The target is Ubiquitin-related modifier 1 from leotiomyceta.

Target sequence: MSAITETMGPRVVTLKVELAGGLDILFDGKPQLEVAVAASSVNDDGAPSIRMSELITHLSEEVMTDSRKDLFVLDGSIRPGIMVLINEVDWELEGEEECVLVSGDEVLFVSTLHGG

Starting binder sequence: HLSPKGRRLAREAERIYKDYRAGLARASADYFRRVRELKERGGASDEEFQRAERIFIEDLEGLKAEFRREMRPVEEEAR

Modelled complex:
Amino acid sequence: MSAITETMGPRVVTLKVELAGGLDILFDGKPQLEVAVAASSVNDDGAPSIRMSELITHLSEEVMTDSRKDLFVLDGSIRPGIMVLINEVDWELEGEEECVLVSGDEVLFVSTLHGG
Amino acid sequence: HLSPKGRRLAREAERIYKDYRAGLARASADYFRRVRELKERGGASDEEFQRAERIFIEDLEGLKAEFRREMRPVEEEAR
């Protein structure tokens, strides 16, 4: 176990992940997840952070229970038919895979009928 | 230095982004309010939750389609 020192223990980013449009089936039927990921960076305000790409990788490789990975990630990125909202904003407007996430952020993945 | 065309396209894109953000916020608020109402009722069926989700997804699809439709000519002209 890490020592209780502010500078030596790993920091985590805790995120609320929501899954809609049937995506919860891929995650053991859980439409809402609380996910803790080791921080890879620090944002402009000094808070531990990760990028959206790291969350996607964590979800697909370590959290997802269903073997049909291409229903979530295709060719190394989120499947085209899935909308991603970060704090209620379409990630397409916030930098997509490069968007910086900090603890308390909410990420919603929605499978839509008219995706790719 | 920037052309009048470039400034016009930037303002139009900004308006389209703003409208899309507002639509997403409204759709999200409507959805979560409905889910909260169903949970408070204490006997809501799975079908009721699924219907609320479908309405939300349809809203998101329409908002994205409109956003894409409006942005296409801006992006084409900027090319």
């Amino acid at each position: 176990m890490s020592a209780i020192t502010e500078t030596m223990g790993p920091r985590v980013v805790t995120l609320k992940v929501e899954l809609a449009g049937g995506l919860d089936i891929l995650f053991d039927g859980k439409p809402q997840l609380e996910v803790a990921v080791a921080a890879s960076s620090v944002n402009d305000d000094g808070a531990p952070s990760i990028r959206m790409s790291e969350l996607i990788t964590h979800l697909s490789e370590e959290v997802m229970t269903d073997s049909r990975k291409d229903l979530f990630v295709l060719d190394g990125s989120i499947r085209p038919g899935i909308m991603v909202l970060i704090n209620e904003v379409d990630w397409e407007l916030e930098g997509e895979e490069e968007c910086v996430l900090v603890s308390g952020d909410e990420v919603l993945f929605v499978s839509t009928l008219h995706g790719g | 230095h920037l052309s009048p065309k470039g400034r016009r396209l930037a303002r139009e894109a900004e308006r389209i982004y703003k409208d899309y953000r507002a639509g997403l916020a409204r759709a999200s608020a409507d959805y979560f309010r409905r889910v909260r109402e169903l949970k408070e009722r204490g006997g809501a069926s799975d079908e009721e939750f699924q219907r609320a989700e479908r309405i939300f997804i349809e809203d998101l699809e329409g908002l994205k389609a409109e956003f894409r439709r409006e942005m296409r000519p801006v992006e084409e002209e900027a090319r």

All structures and binding outcomes described here are computed predictions, not measurements.

The first variant changes the binder's arginine 68 to phenylalanine. The model suggests that this leaves affinity far lower than before. Arg68, on the second helix, forms a salt bridge with the target's Glu92, and with phenylalanine there the binder has no reliable placement on the target. A nonpolar ring is probably a poor partner for the carboxylate. The starting design is kept.

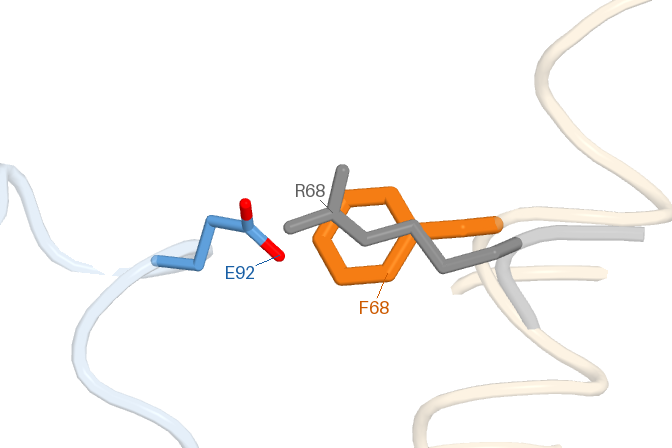
Arginine 68 to phenylalanine, laid onto the earlier pose, with the old side chain in gray, the new one in orange and the target's Glu92 in blue. Each close-up shows one of several predicted models, with close polar atoms joined by dashes; the description keeps to bonds found in a majority of the models.

Carrying arginine 68 to tyrosine instead, the binder forms a predicted interaction far weaker than that of the starting design. Again no dependable pose emerges. Tyrosine can donate a hydrogen bond, but a hydroxyl at the tip of a large, rigid ring apparently cannot replace the salt bridge to the target's Glu92. The mutation is dropped.

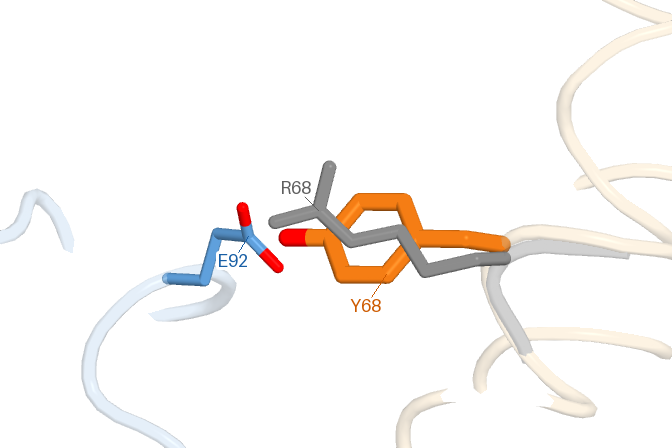
Arginine 68 to tyrosine, laid onto the earlier pose beside the target's Glu92.

The sequence containing glutamate 61 to valine is predicted to bind much more tightly. On the second helix, Glu61 rests against the target's Thr112 and His114 and hydrogen bonds to the backbone of Leu113 and His114. Valine retains only the Thr112 contact, so the contacts alone do not explain the gain. Possibly the hydrogen bonds do not repay the cost of stripping water from a charged group. This variant becomes the best design so far.

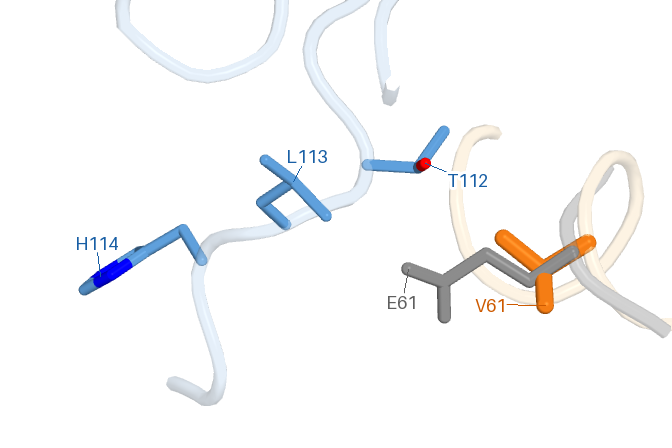
Glutamate 61 to valine, with the target's Thr112, Leu113 and His114.

If arginine 54 to lysine is introduced into this design, binding is expected to stay about the same. Neither side chain makes lasting contact with the target from this second-helix position, and the exchange preserves the positive charge. Arg54 is retained.

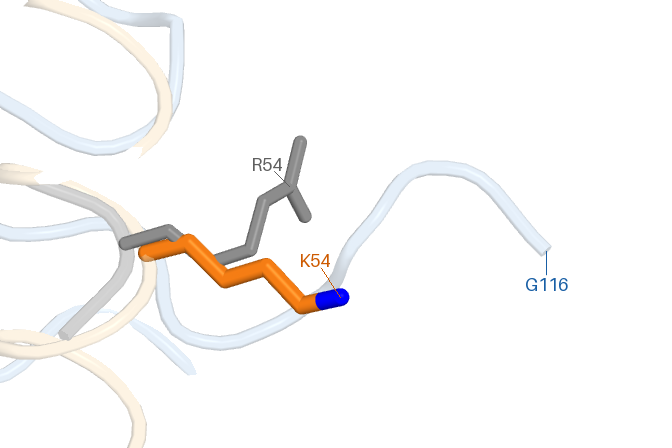
Arginine 54 to lysine, with the target's Gly116.

With glutamate 53 to methionine applied, modelled binding is sharply reduced. Glu53, on the second helix, lies against the target's Ala20 and hydrogen bonds to the backbone of Gly21, whereas methionine only grazes Ala20. The binder also shifts, and its Phe32 loses contact with the target's Glu18. The backbone hydrogen bond may help anchor this end of the helix, and Glu53 stays.

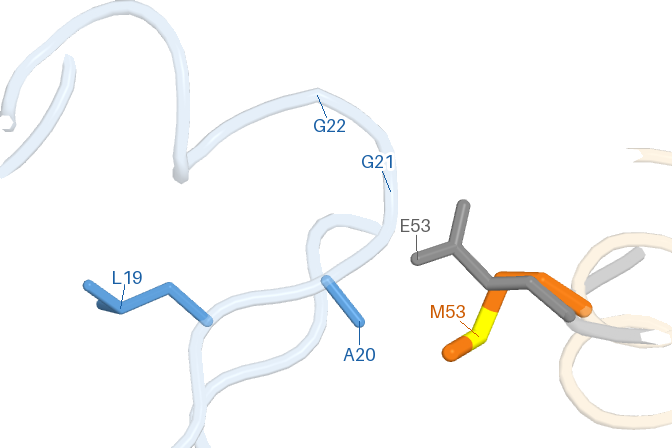
Glutamate 53 to methionine, with the target's Leu19, Ala20, Gly21 and Gly22.

The next variant combines phenylalanine 56 to serine, isoleucine 57 to histidine and arginine 68 to tyrosine. Against the best design so far, the predicted outcome is a large loss. The original residues, all on the second helix, each engage the target: Phe56 meets Leu108, Ile57 meets Val110 and Thr112, and Arg68 pairs with Glu92. The variant finds no convincing pose and is set aside. Placing polar groups over a nonpolar patch may contribute, but Tyr68 is already damaging alone, so the effects of the other two mutations remain unknown.

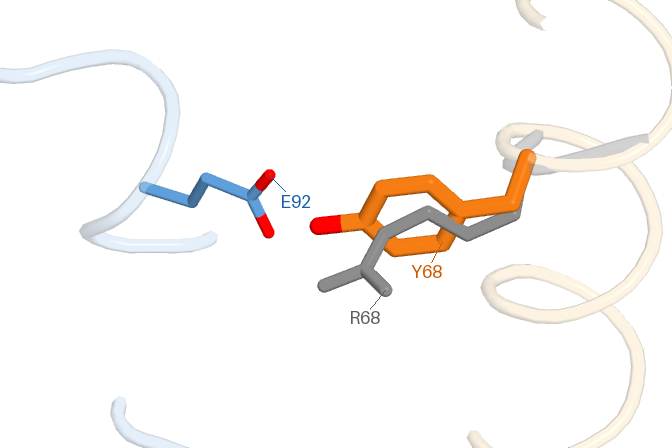
Arginine 68 to tyrosine in the combined variant, laid onto the earlier pose with the target's Glu92.

The model suggests that changing phenylalanine 67 to serine leaves affinity about where it was. Phe67 reaches from the second helix to the target's Leu93, while serine makes no persistent contact. The binder's Tyr17, Tyr20 and Arg21 also touch Leu93, which may make the ring dispensable. The mutation is not carried forward.

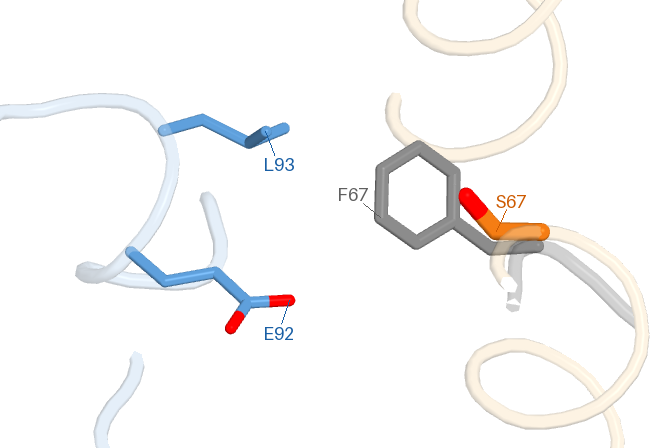
Phenylalanine 67 to serine, with the target's Glu92 and Leu93.

Carrying serine 28 to glutamate, the binder forms a computed interaction much weaker than that of the best design so far. Ser28 sits on the first helix against the target's Glu88, and the variant cannot be placed with confidence. A longer, negatively charged side chain probably brings both crowding and repulsion beside that acidic loop. Ser28 is kept.

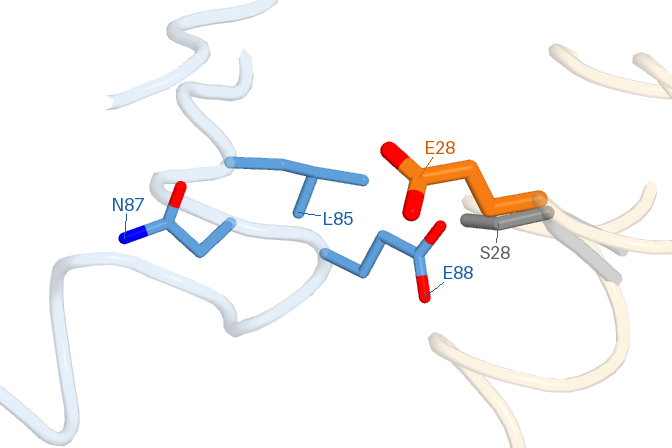
Serine 28 to glutamate, laid onto the earlier pose with the target's Leu85, Asn87 and Glu88.

The sequence containing phenylalanine 32 to lysine is predicted to bind more tightly. Phe32, on the first helix, leans on the target's Glu18 without complementing its charge. Lysine instead forms salt bridges with the target's Glu88 and Glu106, so a flexible, positive side chain seems better suited to this acidic patch. The best design so far now carries Lys32 along with Val61.

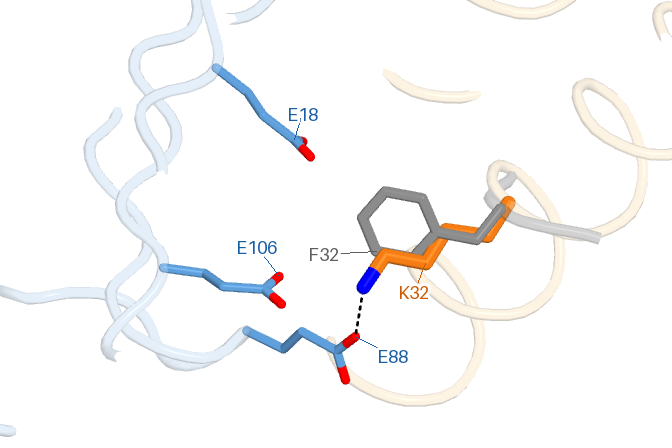
Phenylalanine 32 to lysine, with the target's Glu18, Glu88 and Glu106.

If serine 28 to lysine is introduced next, binding is expected to weaken. Lysine preserves the contact with the target's Glu88 and adds a salt bridge to Glu18, so the contacts do not account for the loss. Since side chains of either charge fare worse than serine, small size may be what matters here. The design keeps Ser28.

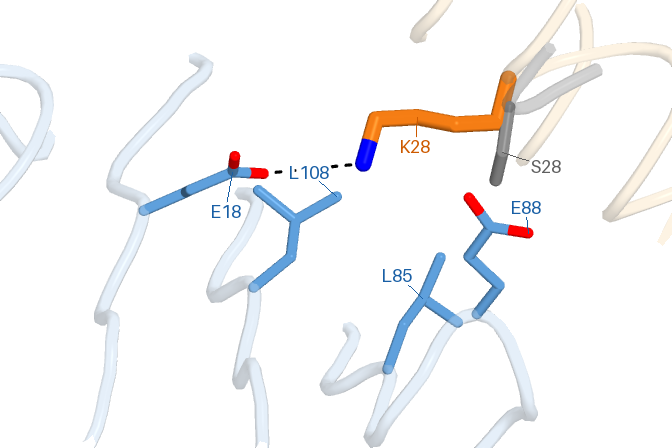
Serine 28 to lysine, with the target's Glu18, Leu85, Glu88 and Leu108.

With leucine 24 to tryptophan applied, predicted binding is greatly reduced. Leu24, on the first helix, fits against the target's Val89 and Asp90, while the variant has no well-defined pose. The indole ring is probably too large for the space between the helix and this loop. Leu24 remains.

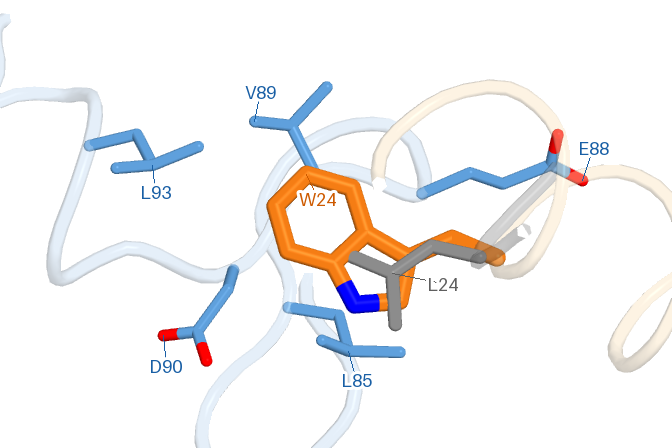
Leucine 24 to tryptophan, laid onto the earlier pose with the target's Leu85, Glu88, Val89, Asp90 and Leu93.

For lysine 18 to alanine, glutamine 50 to arginine and glutamate 70 to arginine together, the computed outcome is essentially a tie with the best design so far. Position 18 is on the first helix and the others are on the second. None engages the target consistently before or after mutation, which suggests that extra positive charge does little without a partner. These changes are not adopted.

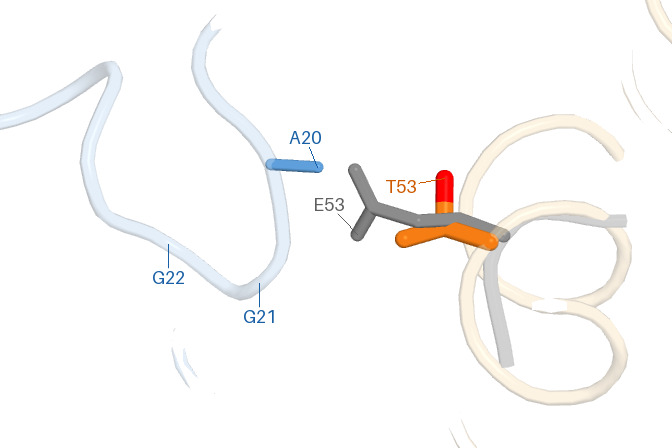
Glutamate 53 to threonine, with the target's Ala20, Gly21 and Gly22.

When glutamate 53 to threonine is applied to the same Val61 and Lys32 design, in a variant that comes just before that triple mutation, the model suggests lower affinity. Threonine only brushes the target's Ala20 and lacks the hydrogen bond to the Gly21 backbone. Although polar, it is presumably too short to span the gap, and Glu53 is retained.

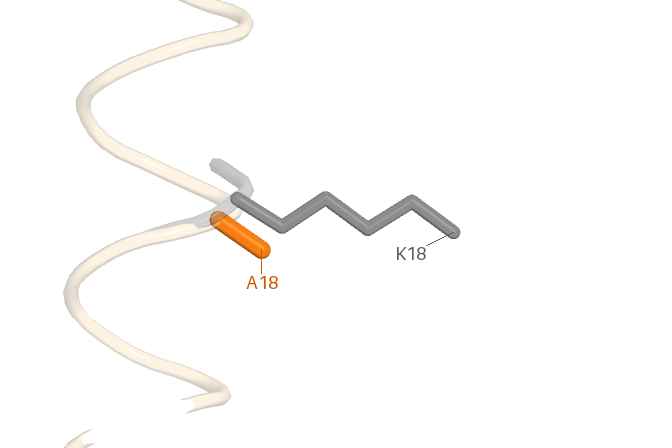
Lysine 18 to alanine, with no target residue close enough to be drawn.

Carrying leucine 24 to isoleucine, phenylalanine 56 to tryptophan and leucine 60 to tyrosine, the binder forms a weaker predicted interaction than the best design so far. Ile24 trades the target's Val89 and Asp90 for Leu85. Trp56 keeps the target's Leu108 and adds Ala20, while Tyr60 keeps Met83 and Leu85 but loses Val110. Elsewhere, the binder's Arg21 loses its salt bridge to Glu94, and its Ser28 and Glu53 no longer rest on Glu88 and Ala20, respectively. The reshaped center may disturb the surrounding fit, though no single mutation can be blamed. The variant is set aside.

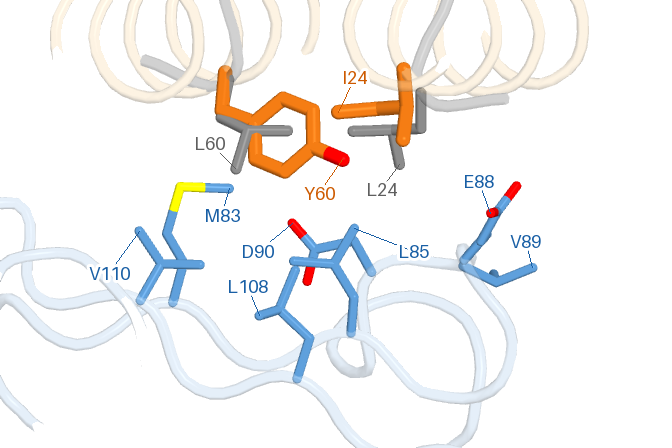
Leucine 60 to tyrosine and leucine 24 to isoleucine, with the target's Met83, Leu85, Glu88, Val89, Asp90, Leu108 and Val110.

The sequence containing tyrosine 17 to lysine, arginine 68 to histidine and glutamate 70 to arginine is predicted to bind more tightly. Lys17, on the first helix, lies against the target's Leu93 as tyrosine does. His68 replaces the salt bridge to the target's Glu92 with a hydrogen bond and close packing, and position 70 still has no stable contact. A compact, polar imidazole may suit Glu92 in a way that the larger phenylalanine and tyrosine rings do not, but the gain belongs to the three mutations together. All are carried forward.

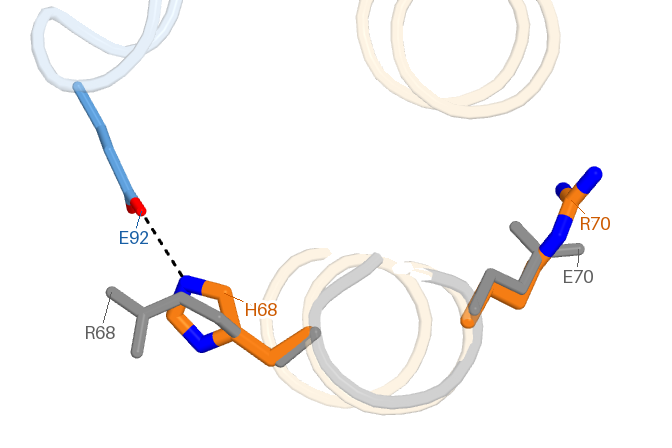
Arginine 68 to histidine and glutamate 70 to arginine, with the target's Glu92.

If glutamate 53 to tyrosine is introduced into this design, binding is expected to weaken. The ring maintains contact with the target's Ala20 but makes no hydrogen bond to Gly21. Methionine and threonine lack the same bond, which supports the inference that it matters. The mutation is dropped.

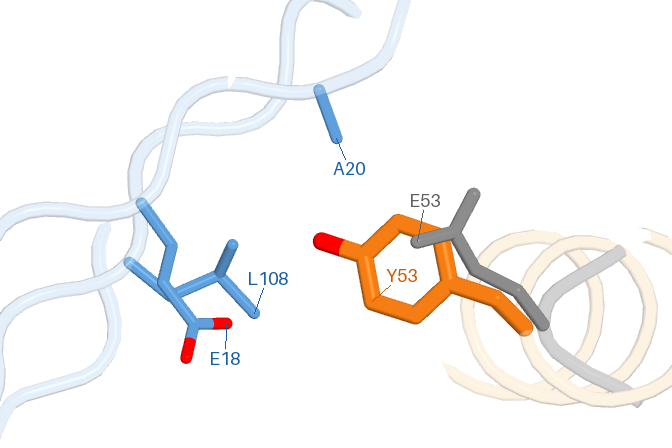
Glutamate 53 to tyrosine, with the old binder laid onto the new pose beside the target's Glu18, Ala20 and Leu108.

The best design overall carries Lys17, Lys32, Val61, His68 and Arg70. It is predicted to bind far better than the starting design, with a confidently modelled interface.

Final binder sequence: HLSPKGRRLAREAERIKKDYRAGLARASADYKRRVRELKERGGASDEEFQRAERIFIEDLVGLKAEFHRRMRPVEEEAR

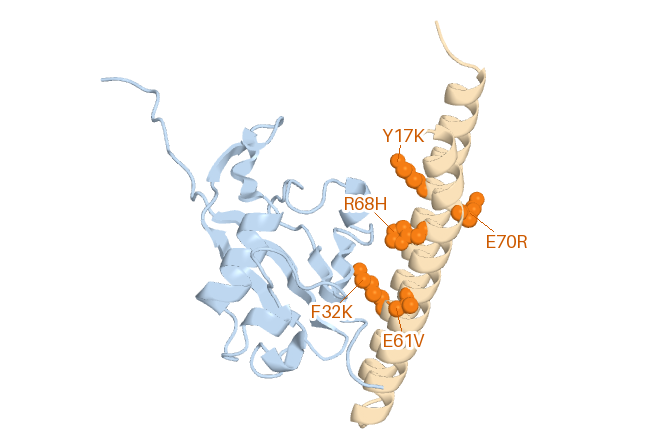
The whole final complex, with the target in pale blue, the binder in pale orange and the side chains that differ from the start as orange spheres.

The predictions favor a binder that covers the target's nonpolar strands and offers polar partners to the acidic residues around them. At the center, the binder's Leu24, Phe56, Ile57 and Leu60 cover the target's Met83, Leu85, Val89, Leu108 and Val110, and a small nonpolar valine at position 61 is preferred to glutamate beside Thr112. Around this center, the favored choices are glutamate at 53 for the target's Gly21 backbone, lysine at 32 for Glu88 and Glu106, a small serine at 28, and histidine or arginine at 68 for Glu92. The binder's Tyr20 hydrogen bonds to Asp90 and its Lys64 pairs with Asp90 and Glu92, although neither position is varied.

The predictions disfavor tryptophan at binder position 24, long charged side chains at 28, phenylalanine or tyrosine at 68, and replacements at 53 that give up the backbone hydrogen bond. Lysine at 54, serine at 67 and added positive charge away from the interface appear to make little difference.